Tuning a minibinder against a ricin-type domain

A tryptophan on a surface loop is the landmark of this site on a RICIN domain-containing protein from Streptomycetaceae. The starting binder, 69 residues with three helices, lays several side chains against its indole ring. Structures and binding effects alike are computed here, and however reasonable they look, none has been measured.

Target: HLGAVRDPAVKPKPKPPAPRGTRITGVASGRCLDVAGGRVTDGAKVVLNDCTGTSGRRWEFRPDGTVRTGGYCMDVAWGSTADGALVQIARCSGNPAQTFVLSTQNDLVNPQANKCVDAKDFGTTKGTPIQIWGCGGATNQKWRTR

Starting binder: MTRHEAYLEIYRLLKEEADKRGGLEAYRALSEEAFKANFGVFDPDPPPPTPEQAVRGVREFLKRFREEQ

A model of the two together, with the target as the first chain:
Amino acid sequence: HLGAVRDPAVKPKPKPPAPRGTRITGVASGRCLDVAGGRVTDGAKVVLNDCTGTSGRRWEFRPDGTVRTGGYCMDVAWGSTADGALVQIARCSGNPAQTFVLSTQNDLVNPQANKCVDAKDFGTTKGTPIQIWGCGGATNQKWRTR
Amino acid sequence: MTRHEAYLEIYRLLKEEADKRGGLEAYRALSEEAFKANFGVFDPDPPPPTPEQAVRGVREFLKRFREEQ
């Protein structure tokens, strides 16, 4: 926050640019959506991880409905609409498996499946797989951006 | 075949069938049944299918599905 006026002869350093994107934090876990193993490659699984350093991965919600990290899109594996289908990252393709809406109820919804991004089996620990599941309102399906 | 090519082919196969039957609602039903029948998606951390296995599984599902209708 701005404080006292500084001597005009000493220029303040430019602020670093704000990081792109936002962390997506699970309400139940307090953990962040990350990519397993930290490898940003096609087919890499989305998991819960600590919200610090590189594991506090940032995701960009794009106007086309995609949610991106490292140039890849959040993706429901194989375009499945079934409960338990894993959430991964994949090359962005425009396929509806890559469209997600964060609702005002904190559900992260894939409209094609009409299902919610879900921490598997109510898991809260690092490495918990992320899947889609019928929207039930439980906190393992609630997400906030930070 | 690459994972990306398999993904697109699976979507194409299911979408094509769905468009004949009721669009998005049919897509949801077909995709759910194909995935349950062929991938074991509800098992904890199984080895993922190869791209070829995934495409073949969907084709086999659709063949059975059409024969049963």

The tryptophan is the target's Trp78. Binder helix 1 runs past it toward Asp75 and Arg91, while helix 2 follows the target loops around Thr81 and Gln112. Each step mutates the running best, initially the starting binder, and is compared with it.

1. His4Phe + Phe42Asn is predicted to bind worse. His4, in helix 1, lies against the target's Arg91, and Phe42, in helix 2, against the target's Gly84 and Trp133. One mutation removes a polar ring and the other a hydrophobic one, but the variant has no reliable placement and their effects cannot be separated.

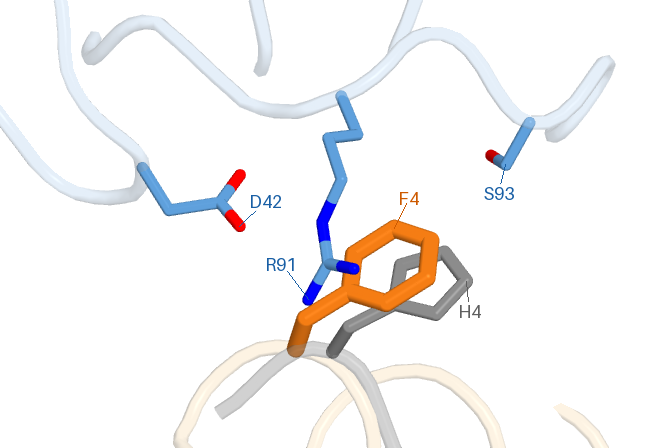
His4Phe near the target's Asp42, Arg91 and Ser93, with the old side chain gray, the new one orange and target residues blue. The close-ups each come from a single predicted structure, whose polar contacts are dashed; some don't hold up in repeat predictions, and the text doesn't count them.

2. With Tyr27Thr + Phe42Arg, predicted binding is far worse, and the docking becomes uncertain. Tyr27, in helix 2, hydrogen-bonds to the target's Gly79 backbone and rests against Thr81 and Gln112. Threonine is probably too short for that, while arginine brings charge to an aromatic contact. Either could be responsible.

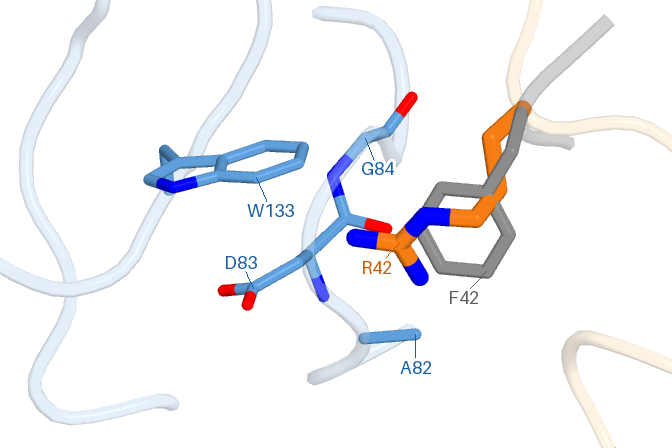
Phe42Arg, overlaid on the earlier pose, near the target's Gly84 and Trp133.

3. Ile10Gln is predicted to bind far worse. Ile10, in helix 1, presses against the target's Trp78, and with glutamine no dependable complex emerges. A polar amide is likely a poor substitute for branched hydrocarbon against the indole.

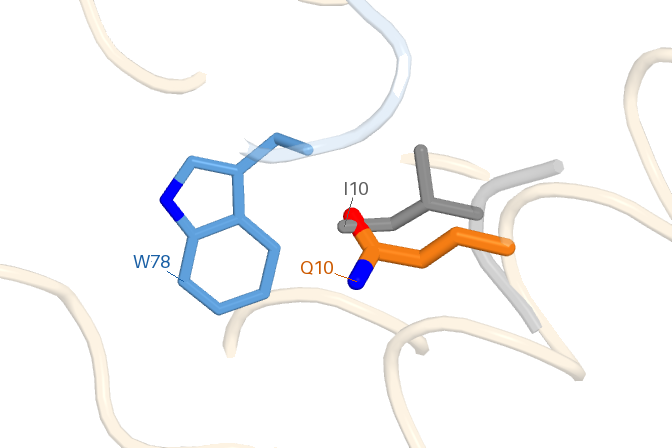
Ile10Gln beside the target's Trp78.

4. Arg28Glu also gives far worse predicted binding, with no clear binding mode. Arg28, in helix 2, hydrogen-bonds to the backbone of the target's Pro111 and Gln112, and through its own backbone to Thr81. Backbone carbonyls need donors, which arginine supplies and glutamate cannot.

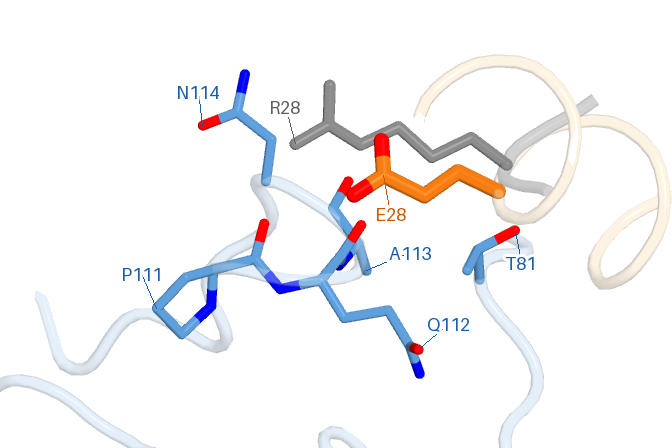
Arg28Glu, overlaid on the earlier pose, near the target's Thr81, Pro111 and Gln112.

5. Val58Ile is predicted to bind better and becomes the running best. Neither residue at this helix 3 position makes lasting contact with the target. Elsewhere, the binder's Phe42 gains the target's Trp78 and leaves Gly84, Tyr7 leaves the target's Ala97, and Arg3 loses its salt bridge to the target's Asp42. The extra carbon may adjust how the helices fit together, though that is an inference.

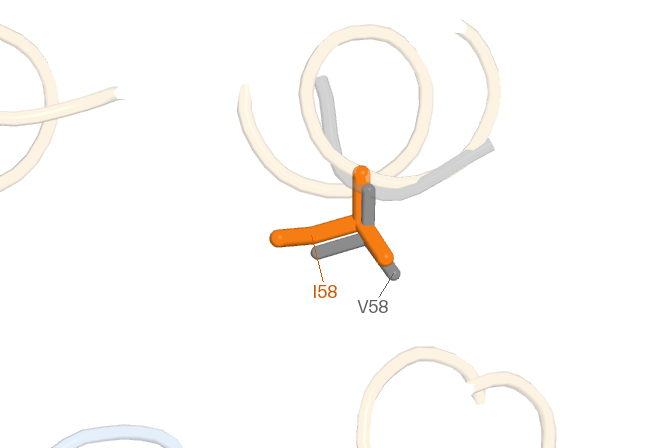
Val58Ile, with no target residue near enough to draw.

6. For Tyr27Asn, the prediction is far worse binding and an unresolved placement. Asparagine can form hydrogen bonds, but it probably cannot span the distance to the target's Gly79 backbone, and it has no ring to set against Thr81 and Gln112.

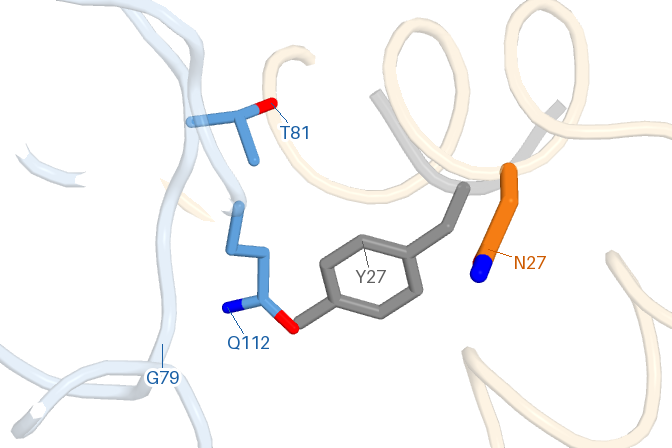
Tyr27Asn, overlaid on the earlier pose, near the target's Gly79, Thr81 and Gln112.

7. Arg28Ile is predicted to bind far worse, and its position on the target is uncertain. In the running best, Arg28 touches the target's Ala113 as well as bonding to the Pro111 and Gln112 backbone. Isoleucine offers hydrophobic surface but lacks both the reach and the donors.

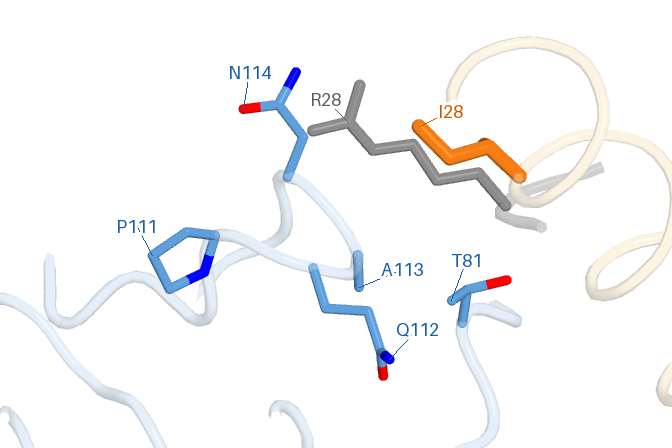
Arg28Ile near the target's Pro111, Gln112 and Ala113.

8. Arg28Met likewise leaves predicted binding far worse, without a trustworthy complex. Methionine is long and flexible like arginine, yet cannot donate hydrogen bonds to the target's Pro111 and Gln112. All three replacements lack the guanidinium group, which suggests that it is what this loop needs.

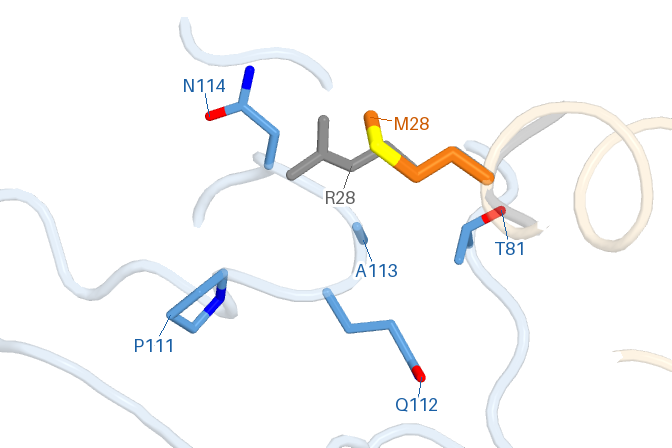
Arg28Met near the target's Pro111, Gln112 and Ala113.

9. Tyr11Ile + Arg21Tyr, both in helix 1, is predicted to bind better, and the pair joins Val58Ile in the running best. Tyr11 lay against the target's Asn95 and Pro96, whereas Ile11 meets Trp78 and Gly79. The binder's Arg28 also settles against the target's Thr81. Position 21 has no persistent target contact before or after. More hydrophobic cover for Trp78 is a plausible explanation, but neither mutation is tested alone.

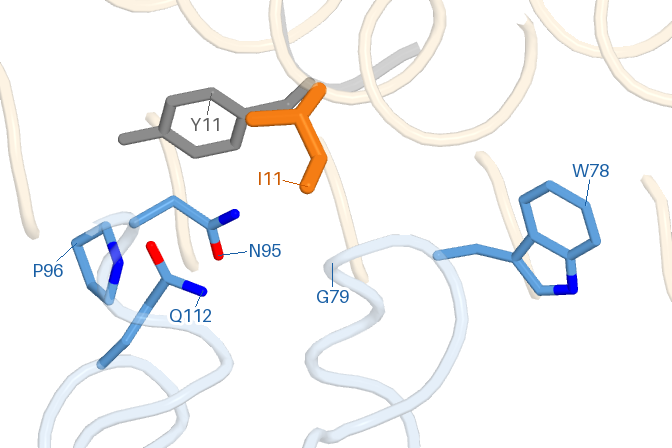
Tyr11Ile among the target's Trp78, Gly79, Asn95 and Pro96.

10. Tyr7Lys is predicted to bind far worse. Tyr7, in helix 1, hydrogen-bonds to the target's Asp75 and Asn95 and leans on Asp75 and Trp78. Lysine still reaches Asn95 and Trp78 and forms a salt bridge with Asp75. Despite new contacts by the binder's Leu8 and Arg28, Ile11 loses the target's Trp78, Arg28 no longer presses on Thr81, and Ser31 loses its bond to the Gly79 backbone. The rigid ring apparently supports the surrounding fit in a way that a salt bridge does not.

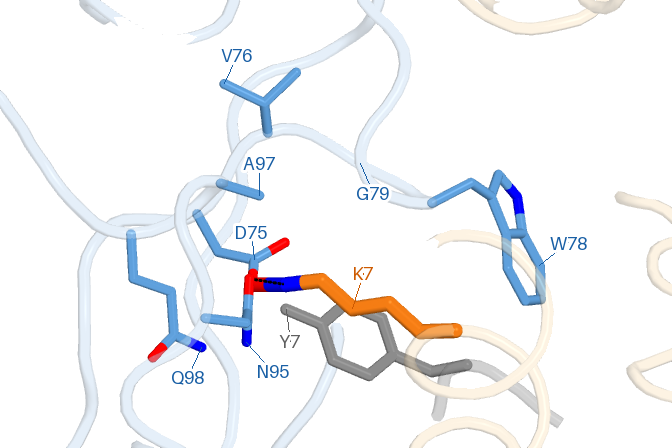
Tyr7Lys near the target's Asp75, Trp78 and Asn95.

11. His4Gln makes predicted binding far worse and the docking unreliable. Glutamine keeps some of histidine's polarity but gives up the flat ring that lies against the target's Arg91. Shape may matter here, though this one contact hardly explains so large an effect.

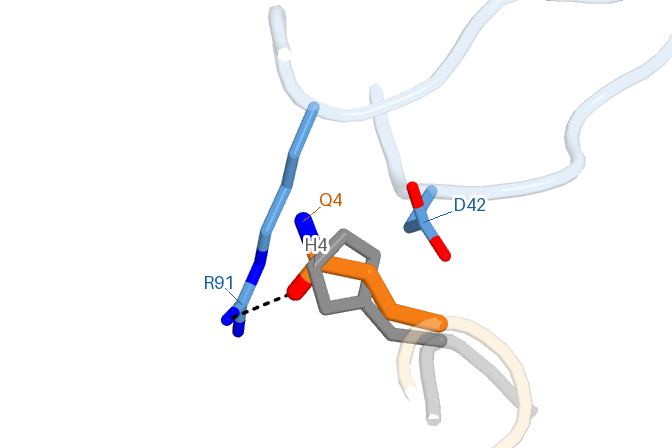
His4Gln near the target's Asp42 and Arg91.

12. Phe35Ala + Pro44Ala is predicted to bind worse. Phe35, in helix 2, covers the target's Trp78 and Ser80, and Pro44, in a loop, meets Leu86. The alanines only graze the target, at Ala82 and Lys45 respectively. The binder's Ser31 gains a hydrogen bond to the target's Thr81 but loses the one to Gly79, and Arg28 loses its backbone bond to Thr81 and its contact with Ala113. Lost hydrophobic surface probably hurts, though each mutation's share is unknown.

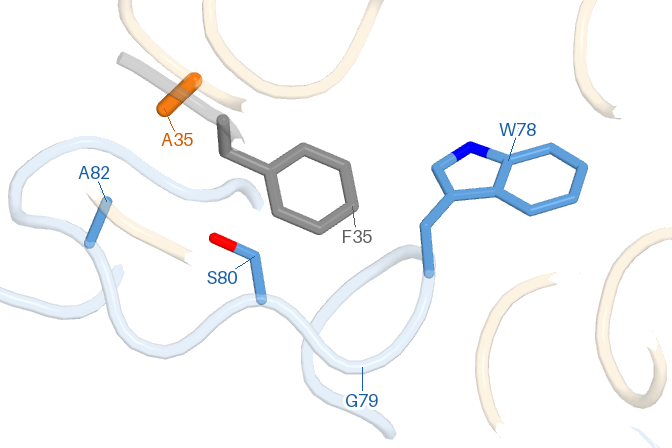
Phe35Ala near the target's Trp78, Ser80 and Ala82.

13. With Glu68Ala, predicted binding is better, and the mutation is carried into the running best. This position, at the end of helix 3, stays clear of the target with either residue. Alanine favors helices and removes a negative charge, but the contacts do not explain the gain.

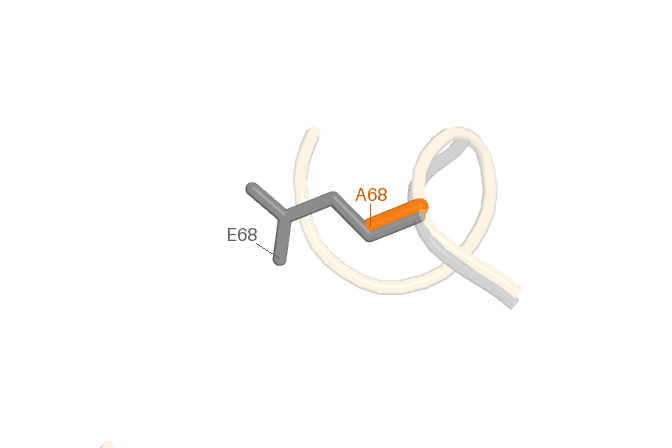
Glu68Ala, with no target residue near enough to draw.

14. Tyr7Lys + Gly40Asp is predicted to bind worse. Tyr7 now hydrogen-bonds to the target's Gln98 as well as Asp75 and Asn95. Lysine trades this network for a salt bridge to Asp75, and the binder's Ile11, Arg28 and Ser31 lose the same contacts as in step 10. Asp40, in helix 2, has no regular target partner, just as glycine had none. The binder's Glu32 also comes close to the target's like-charged Asp83.

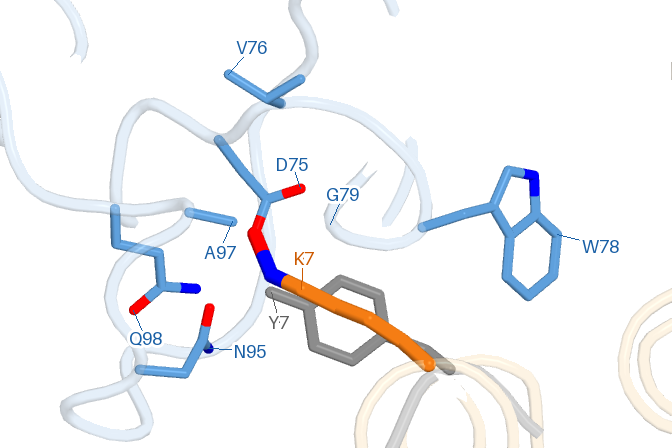
Tyr7Lys near the target's Asp75, Trp78, Asn95 and Gln98.

15. His4Asn + Tyr7Lys yields far worse predicted binding. Asn4 only brushes the target's Arg91, Ser93 and Gln98, where histidine sat against Arg91. Lys7 again pairs with the target's Asp75, but the binder shifts, and both Ile10 and Ile11 come away from the target's Trp78. Removing both rings seems to unseat helix 1.

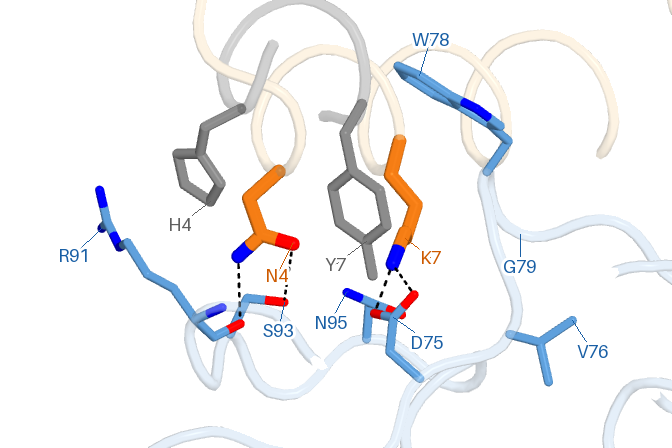
His4Asn and Tyr7Lys near the target's Asp75, Trp78 and Arg91.

16. Tyr7Lys alone, now in the Glu68Ala background, is predicted to bind far worse. This time no convincing complex forms to replace tyrosine's bonds to the target's Asp75, Asn95 and Gln98. The decline in step 14 is milder with Gly40Asp present, for reasons the contacts leave unclear.

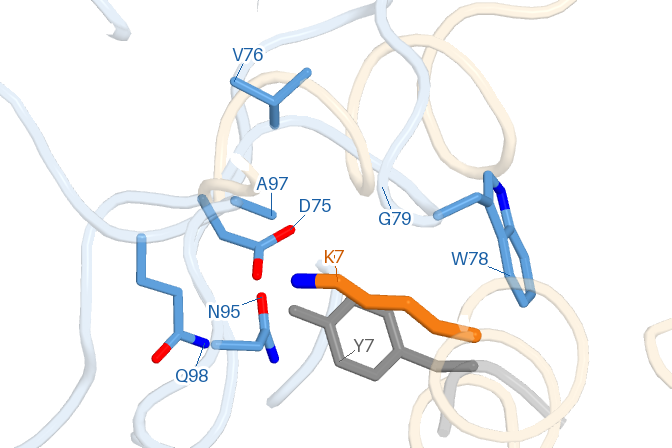
Tyr7Lys, overlaid on the earlier pose, near the target's Asp75, Trp78 and Gln98.

17. Tyr27Phe is predicted to bind far worse, with no settled placement. The ring that meets the target's Thr81 and Gln112 remains, and only the hydroxyl goes. Together with Tyr27Asn, this suggests that the position needs a donor held far enough out to reach the target's Gly79 backbone.

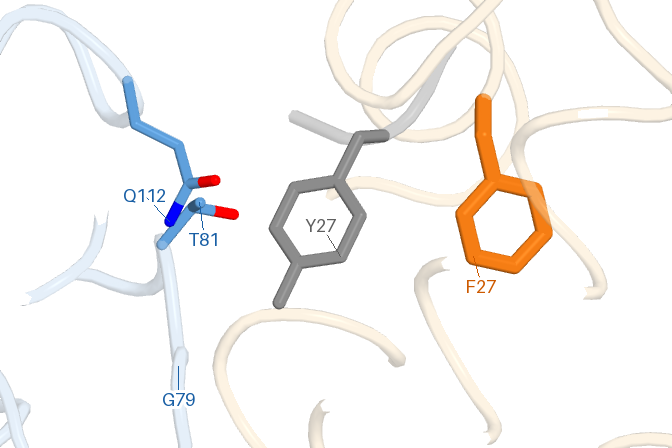
Tyr27Phe, overlaid on the earlier pose, near the target's Gly79, Thr81 and Gln112.

The best design overall comes from step 13 and carries Tyr11Ile + Arg21Tyr + Val58Ile + Glu68Ala. It is predicted to bind far better than the starting binder, with a confidently modelled interface.

Final binder: MTRHEAYLEIIRLLKEEADKYGGLEAYRALSEEAFKANFGVFDPDPPPPTPEQAVRGIREFLKRFREAQ

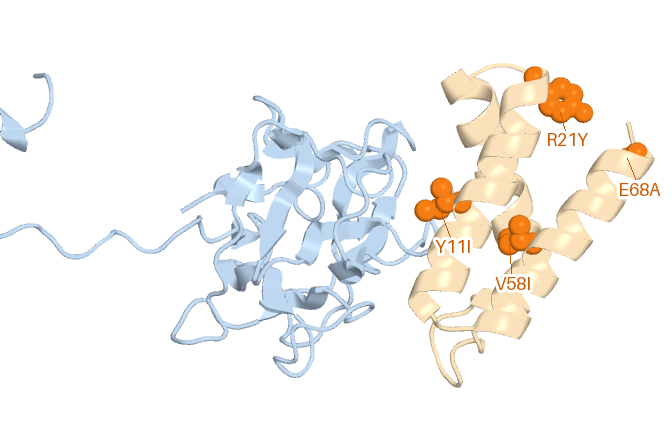
The final complex, with the target pale blue, the binder pale orange and the side chains that differ from the start as orange spheres.

For this target, the predictions favor hydrophobic cover around Trp78, supplied by the binder's Ile10, Ile11, Phe35, Phe42 and Ala54 together with Tyr7 and Arg3. Of the purely hydrophobic contacts, Ile10 has the most direct support.

They also favor well-placed hydrogen bonds: tyrosine at binder position 7 for the target's Asp75, Asn95 and Gln98, tyrosine at 27 for the Gly79 backbone, and arginine at 28 for the Pro111 and Gln112 backbone. Histidine at 4, against the target's Arg91, is preferred to either amide. The binder's Ser31, bonded to the target's Gly79 and Thr81, and Glu32, paired with Lys115, complete the polar contacts but are never mutated.

The predictions argue against putting a polar residue at position 10, trading Tyr7 for a salt bridge, or stripping the donors from positions 27 and 28. Beyond the interface, they reward small changes such as Val58Ile and Glu68Ala, which leave those side chains intact.